Tuning a nanobody against a Deltaproteobacteria PDZ domain-containing protein

The surface this nanobody covers has a greasy middle, formed by side chains from two helical stretches and the neighbouring strands, with an exposed strand edge alongside and charged residues around the rim. It belongs to a PDZ domain-containing protein from a Deltaproteobacteria bacterium, and the sequence may be just one domain of it. Every structure and outcome below is computed, with no experiment to confirm it.

Target: MEYPITPTDLRNLMSGEGGVDLERIVENGKQVAMRVVGVSPGTTAARLGARNGDTIETINDMPLSSVAEAYRIAAAVAKEPRIVIKGKRGDEPYETVLRFQA

Starting nanobody: QVQLVESGGSLVQPGGSLRLSCAASGRTSSIVKVGWFRQAPGKEREFVAAINWSSGSTNYADSAKGRFTLSRDNTKNTVYLQMNSLKPDDTAVYYCAALGLPFSDRYEDNYEYWGQGTQVTVSS

Here is the predicted structure of the unmutated complex.
Amino acid sequence: MEYPITPTDLRNLMSGEGGVDLERIVENGKQVAMRVVGVSPGTTAARLGARNGDTIETINDMPLSSVAEAYRIAAAVAKEPRIVIKGKRGDEPYETVLRFQA
Amino acid sequence: QVQLVESGGSLVQPGGSLRLSCAASGRTSSIVKVGWFRQAPGKEREFVAAINWSSGSTNYADSAKGRFTLSRDNTKNTVYLQMNSLKPDDTAVYYCAALGLPFSDRYEDNYEYWGQGTQVTVSS
């Protein structure tokens, strides 16, 4: 699915006002993904297609392999025309594209 | 960068109350959540409570529910932990911490910035 976003939407998501939290998914002592939690109706995250229980494995092909990597990814995607989120919804792979409007 | 300074740690009697403060400075606009953790002697550091910087929403560890109240004063960039009905088991160094992405607030590894801690001692 593809959703238009604004810089304000991204700020809301990153500031915690966007209605989403992330939990680490750890396998064999290593973070392999993050799980979407805390999404409520009417929030920026819900409008942009996030659902509780979704996992996020990569953003713009960068793996979410640590908290430090997540901070680097956040800085990198702020310069991009779109943010491509990939992971699992239930047992099914999913992709969400967030596109900044010119 | 963000600097955090805790204050208010003291010796109190069982059943007493204490208010801890966490003052944030620097790039405080980057703060998403502030959490409180504590470490008792010989134990691992554990989550106590956290607050979303903008909305004021709070989460508490089970050991804190009903006794501790977390609040914020965004005009002063300060978070307060009001601790009531204190018990000897609450004796610990209390740390405030801040995170800058919308990560789960209960895992210490998610927090980027930490204060140096303030000692709380509950003893008769």

Numbering runs sequentially along each chain, with no antibody scheme. CDR3 makes most of the starting interface: binder Leu101, Pro102 and Phe103 cover the greasy patch, while Pro102 and Ser104 hydrogen bond backbone to backbone with target Leu22. CDR1 and CDR2 meet the rim. All swaps are in the binder, each set made on the best design so far, which I call the working design.

The G100L and D109S design is set against the starting nanobody, and its predicted binding is weaker. Binder Gly100 makes a backbone hydrogen bond to target Tyr71, and Asp109 a salt bridge with target Arg24. The variant has no reliable pose, so neither swap can be singled out, and both are dropped.

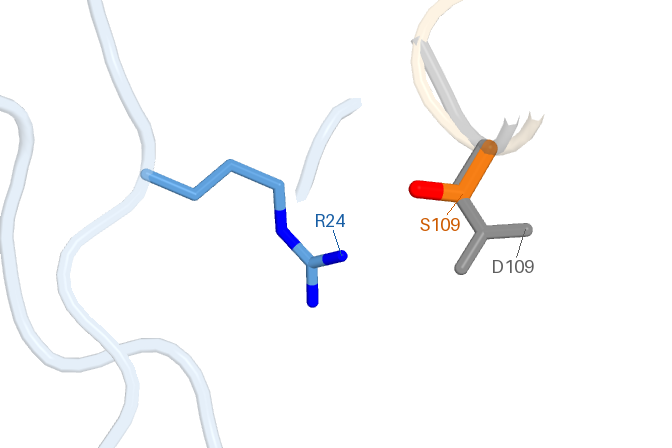
D109S beside target Arg24, with the variant laid onto the earlier pose, the old side chain gray, the new one orange and target residues blue. Here and below, any dashes link polar atoms that lie close in one sampled model; the discussion ignores those that don't recur across predictions.

Next come K33R and F103H, and relative to the working design, modelled binding deteriorates. Binder Lys33 pairs with target Asp21, while Phe103 sits against target Leu22, Met34, Val67 and Ala70. The variant cannot be placed with confidence. A polar histidine plausibly suits that greasy spot poorly, though the longer arginine may contribute.

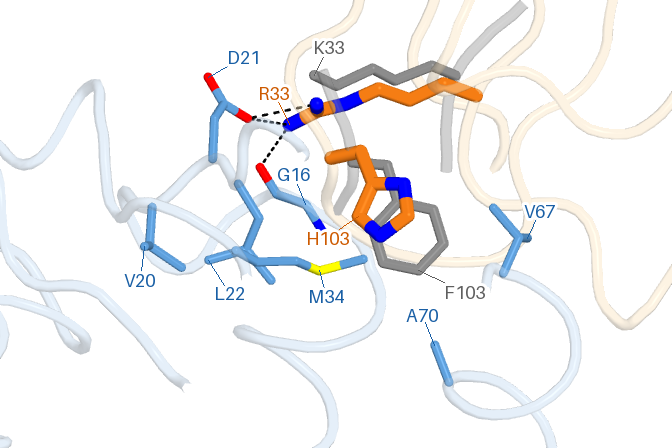
F103H and K33R with target Asp21, Leu22, Met34, Val67 and Ala70.

For F103L, the prediction is improved binding. Leucine keeps the contacts with target Leu22 and Met34 and gives up those with Val67 and Ala70. Touching less does not explain a gain, but perhaps a branched aliphatic side chain settles in more comfortably than a rigid ring. Leu103 enters the working design.

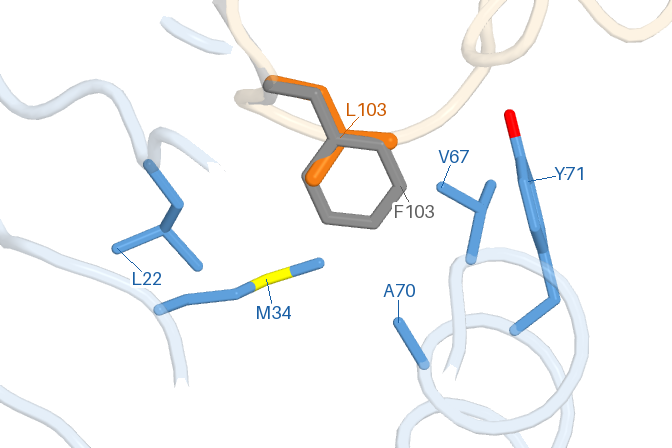
F103L among target Leu22, Met34, Val67, Ala70 and Tyr71.

The computed call for K33N, S54A and L103G is a large loss. Together they remove the binder's charge facing target Asp21, its hydroxyl bonded to target Glu17, and its side chain against target Leu22 and Met34. No dependable pose emerges. Stripping the greasy contact looks costly, but the blame cannot be divided.

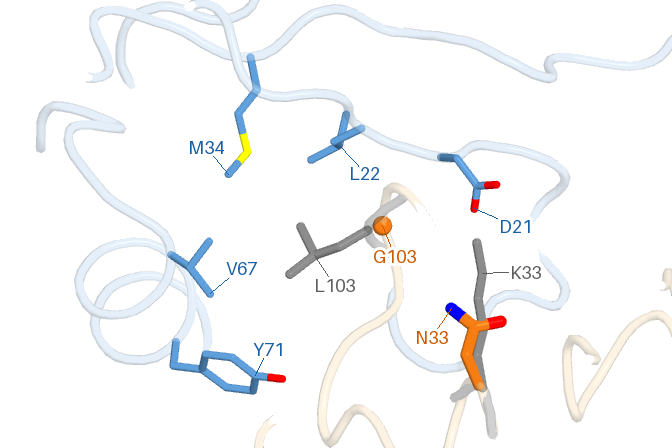
L103G and K33N laid onto the earlier pose, near target Asp21, Leu22 and Met34.

With N52S and S54T, predicted binding is about level with the working design. Binder Asn52 by now only grazes target Ser15 and Gly16, and serine holds no lasting contact. Threonine keeps the hydroxyl of Ser54, along with its hydrogen bond and packing against target Glu17. Little changes, and neither swap is kept.

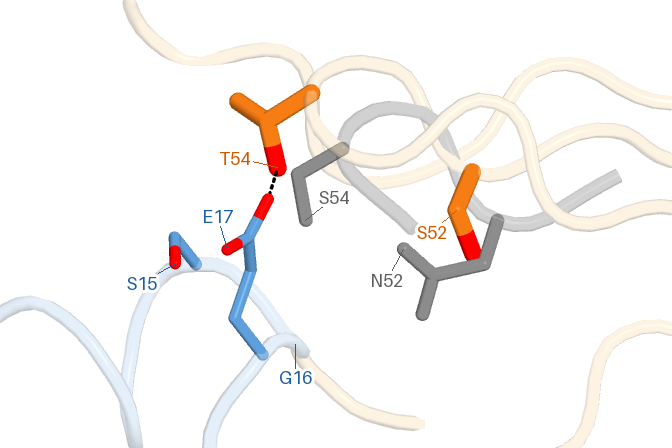
S54T and N52S beside target Ser15, Gly16 and Glu17.

Under N52G, Y107R and E112P, modelled binding stays about where it is. Glycine gives up only the faint touch of binder Asn52. Arg107 replaces a tyrosine with no firm contact and puts a positive charge near target Arg24, with no evident net cost. Pro112 rests on target Tyr71 as the glutamate does, so that contact apparently needs no charge. The working design stands.

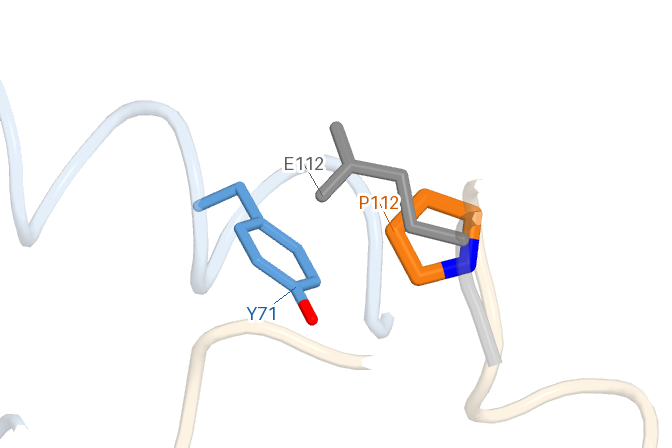
E112P against target Tyr71.

For D109S alone, the prediction is essentially unaltered binding. In the working design, binder Asp109 has lost its starting salt bridge and just brushes target Val67, whereas serine hydrogen bonds to target Arg24. An exposed hydrogen bond competes with water, which may be why it buys nothing. Asp109 stays.

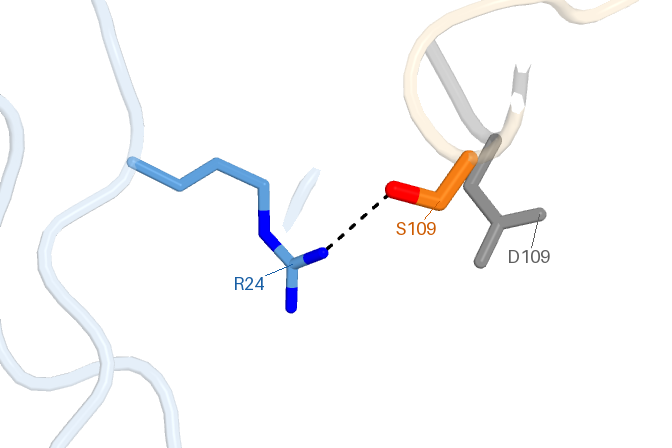
D109S next to target Arg24.

The computed call for L101R with Y107R is a heavy loss. Binder Leu101 lies against target Ala70 and Tyr71, Tyr107 has no settled partner, and the variant yields no trustworthy pose. Since Y107R was tolerated in an earlier combination, the likelier culprit is the charge pushed into the greasy patch at 101.

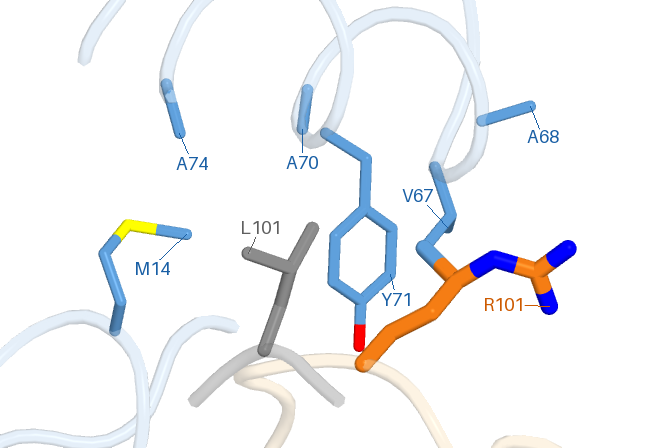
L101R near target Met14, Ala70, Tyr71 and Ala74.

The L101P and Y107D design is compared with the working design and is predicted to bind far more weakly. Again the pose is uncertain. Proline restricts the binder's backbone and lacks leucine's reach toward target Ala70 and Tyr71, which could account for it, although the new acid at 107 is not tested separately.

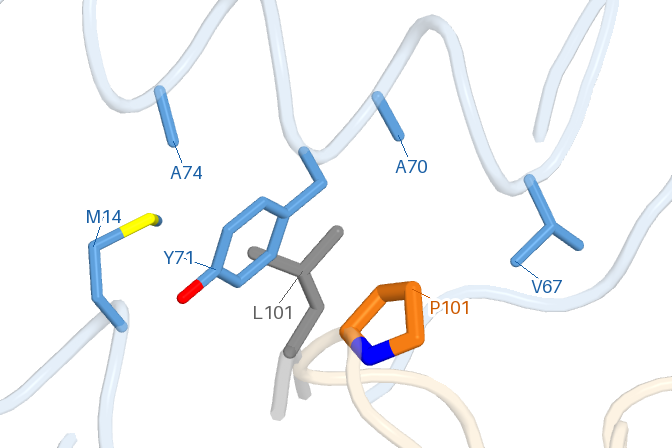
L101P near target Met14, Ala70, Tyr71 and Ala74.

With S54R and N110F, modelled binding improves greatly. Binder Arg54 trades the serine's hydrogen bond to target Glu17 for a salt bridge. Asn110 only skims target Arg24, Val67 and Tyr71, whereas Phe110 lies firmly against Arg24, Met34 and Val67. The ring seems to extend the greasy core, using the arginine's hydrocarbon stem as a wall. This design cannot apportion the credit, and both swaps are carried forward.

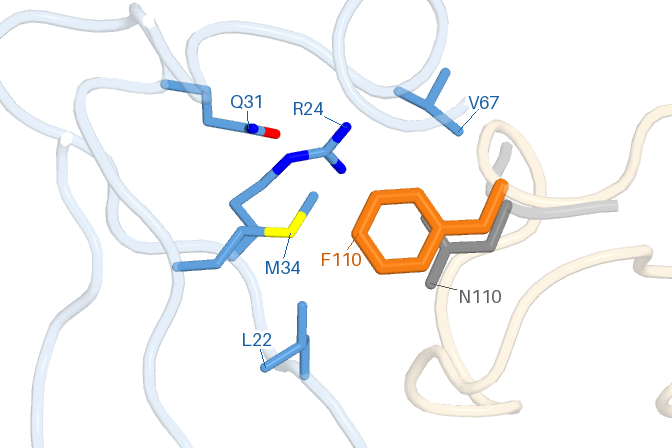
N110F among target Leu22, Arg24, Gln31, Met34 and Val67.

For V32I and L103Y, the prediction is severely impaired binding. Binder Val32 rests on target Ser15 and Leu103 on target Leu22 and Met34. Both replacements are bigger, and no convincing pose results. Tyrosine brings back a ring and adds a hydroxyl at a greasy site, so I suspect it more, without proof.

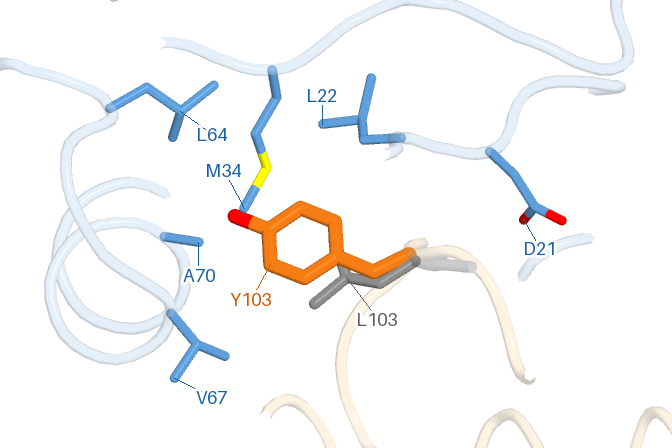
L103Y laid onto the earlier pose, near target Leu22, Met34, Val67 and Ala70.

The computed call for L103Y with F110E is a large loss. These replace both binder side chains covering target Met34 with more polar ones, and the variant's position is unresolved. Glutamate might in principle pair with target Arg24, but it is a poor substitute for a ring against Met34 and Val67. Either swap could be responsible.

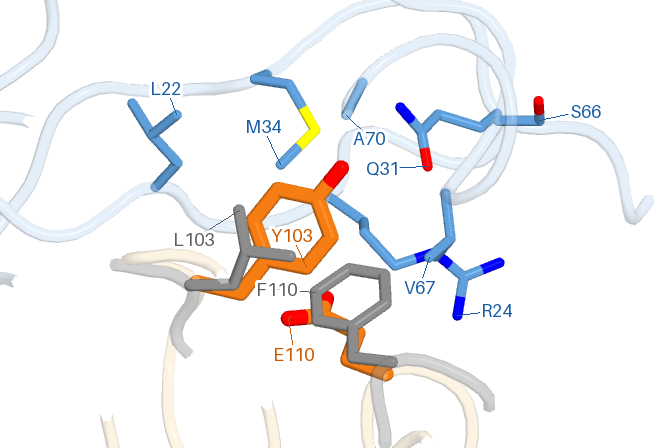
L103Y and F110E with target Leu22, Arg24, Met34 and Val67.

Set against the working design, R54K with L101F is predicted to bind much less well. Binder Lys54 preserves the packing and salt bridge with target Glu17. Phe101 keeps target Ala70 and Tyr71 and reaches Met14 and Ala74 as well. The contacts offer no explanation, though the ring may be too bulky for the site. Touching more residues need not mean fitting better.

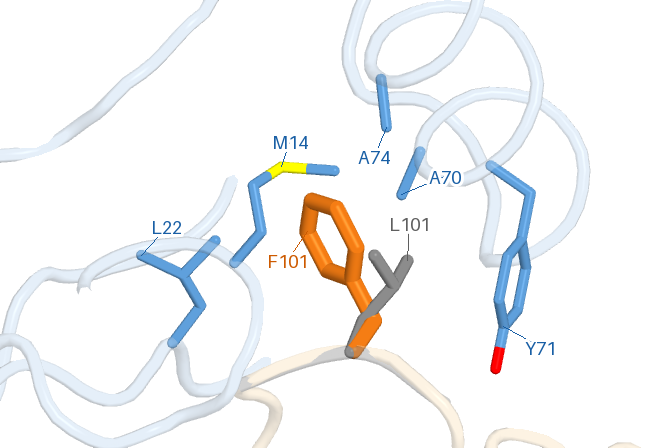
L101F among target Met14, Leu22, Ala70, Tyr71 and Ala74.

With R54S and G100L, modelled binding holds roughly steady. Binder Ser54 returns to a hydrogen bond with target Glu17. Leu100 keeps the backbone bond to target Tyr71 and adds side chain packing, and the backbone of binder Phe110 now bonds to Tyr71 too. This hints that Phe110 supplied most of the earlier jump, unless Leu100 is offsetting the lost salt bridge. Neither swap is taken up here.

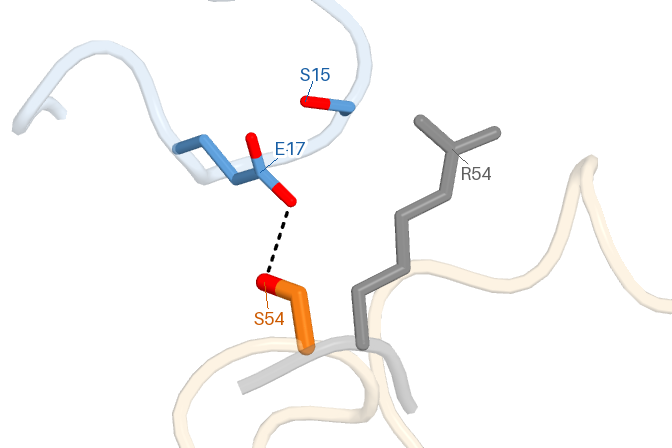
R54S beside target Ser15 and Glu17.

For F110I, the prediction is impaired binding. Isoleucine still meets target Arg24 and Val67 but no longer Met34. Elsewhere, binder Leu103 picks up Val67 and binder Tyr107 slips off Arg24. Being a lone swap, this points to position 110 itself: greasiness is apparently not enough without the ring's reach and flat face. Phe110 stays.

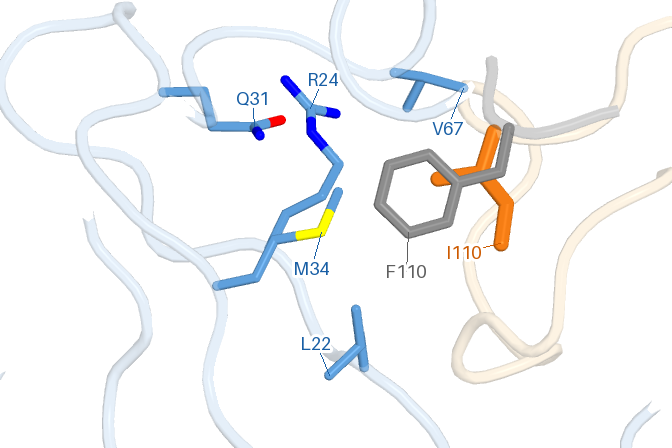
F110I among target Leu22, Arg24, Gln31, Met34 and Val67.

The computed call for V32I, L101V and R106L is a steep loss. Binder Ile32 adds target Met14 to its Ser15 contact, the shorter Val101 keeps target Tyr71 but loses Ala70, and position 106 has no stable contact either way. The rim shifts too: binder Asn52 bonds to the Ser15 backbone and Ser55 meets target Glu17, while Arg54 leaves Glu17 and Tyr107 leaves target Arg24. An underfilled site at 101 is plausible, though V32I has now appeared in two poor designs.

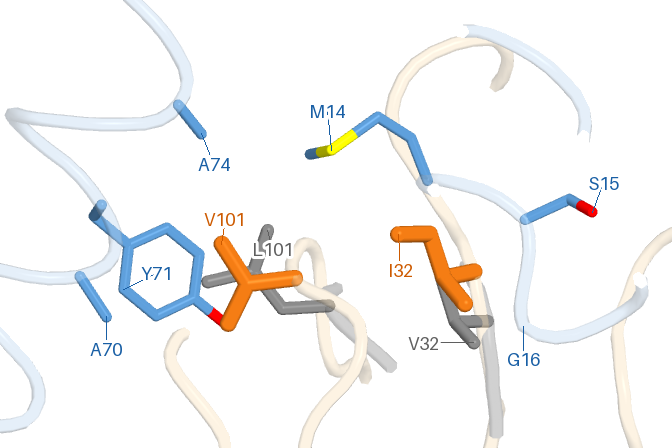
L101V and V32I with target Met14, Ser15, Ala70 and Tyr71.

The N52R and E112L design is set against the working design, and its predicted binding is stronger. Where binder Asn52 hardly reaches target Gly16, arginine hydrogen bonds to that backbone and forms a salt bridge with target Asp21. Leu112 keeps the contact with target Tyr71, now with a nonpolar side chain. A long cation suits this acidic rim, but either swap may contribute, and both are kept.

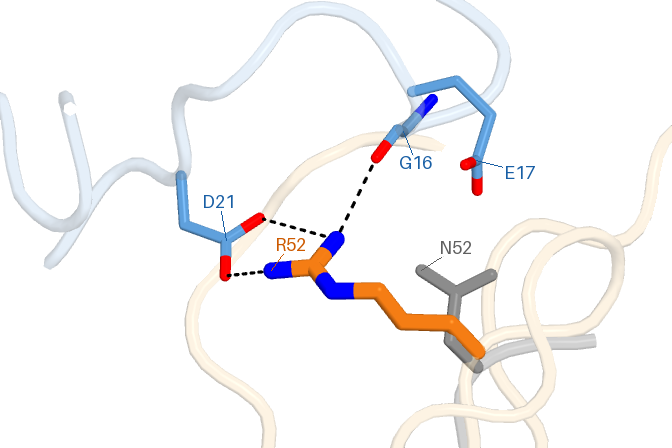
N52R with target Gly16, Glu17 and Asp21.

With R54P and F110Y, modelled binding declines. Binder Arg54 at this stage hydrogen bonds to target Ser15 and lies against Ser15 and Glu17, and proline retains only the Glu17 contact. Tyr110 gains a bond to the backbone of target Arg24 and still covers Arg24 and Val67, but loses Met34 and the backbone bond to Tyr71. The new bond seemingly fails to cover the combined losses, and both swaps are dropped.

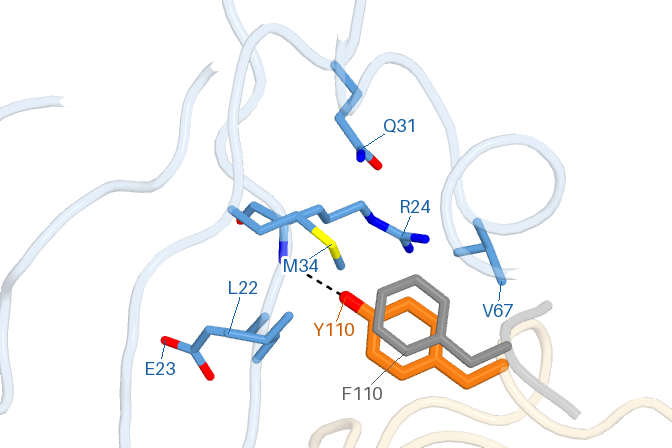
F110Y near target Leu22, Arg24, Met34 and Val67.

For G100L, D105G and R106N, the prediction is improved binding. Binder Leu100 adds packing on target Tyr71 while keeping the backbone bond. Position 105 has no steady partner before or after, and Asn106 gives up the salt bridge Arg106 currently makes with target Glu23. Binder Lys33 also loses target Asp21, Leu103 loses Leu22, and Phe110 loses Met34, so contacts explain the gain poorly. G100L has also featured in a loss and a tie, so a change in loop shape from its companions may matter. All three are kept.

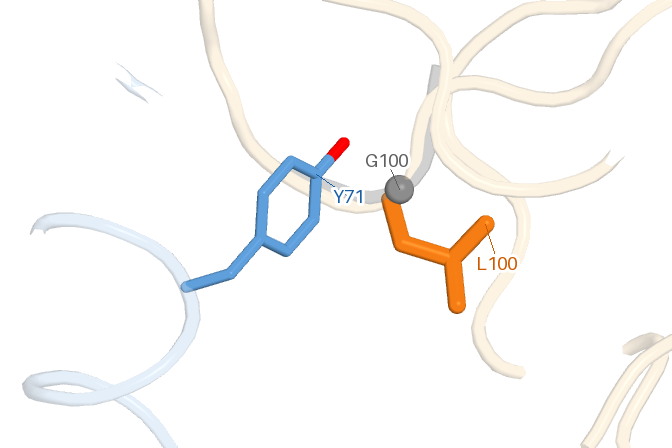
G100L against target Tyr71.

That makes the best design overall, carrying N52R, S54R, G100L, F103L, D105G, R106N, N110F and E112L. It has a confidently modelled interface and is predicted to bind far better than the start.

Final nanobody: QVQLVESGGSLVQPGGSLRLSCAASGRTSSIVKVGWFRQAPGKEREFVAAIRWRSGSTNYADSAKGRFTLSRDNTKNTVYLQMNSLKPDDTAVYYCAALLLPLSGNYEDFYLYWGQGTQVTVSS

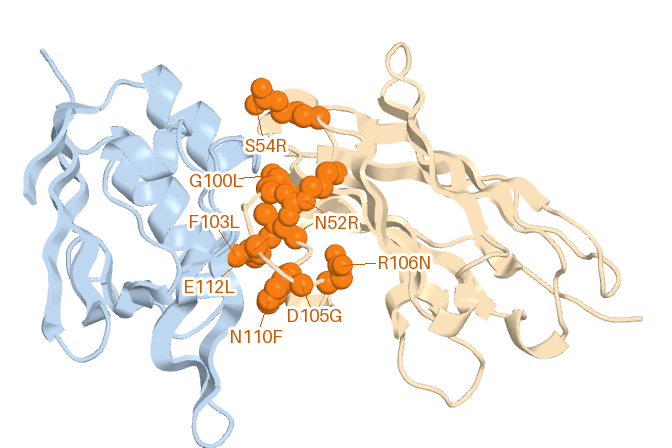
The whole final complex, with the target pale blue, the binder pale orange and side chains that differ from the start as orange spheres.

The predictions favor a closely fitted, nonpolar CDR3 over the middle of this target. Binder position 101 does best as leucine against target Ala70 and Tyr71, since every design replacing it fares far worse, always alongside other swaps. Leucine at 103, against target Met34, beats phenylalanine, and phenylalanine at 110, against target Arg24 and Val67, beats isoleucine. Binder Pro102 and Ser104 hold the backbone pairing with target Leu22 at both start and finish, though neither is varied.

Around that core, the best design flanks target Tyr71 with leucines at 100 and 112, keeps Val32 on target Ser15, and presents Arg52 to target Gly16 and Asp21. Positions 54 and 109 seem more forgiving, with small hydroxyl side chains tolerated in place of charged ones. The predictions argue against charge or polarity at 101, 103 and 110, against making 101 or 103 much larger or smaller than leucine, and against judging a swap by its added contacts alone.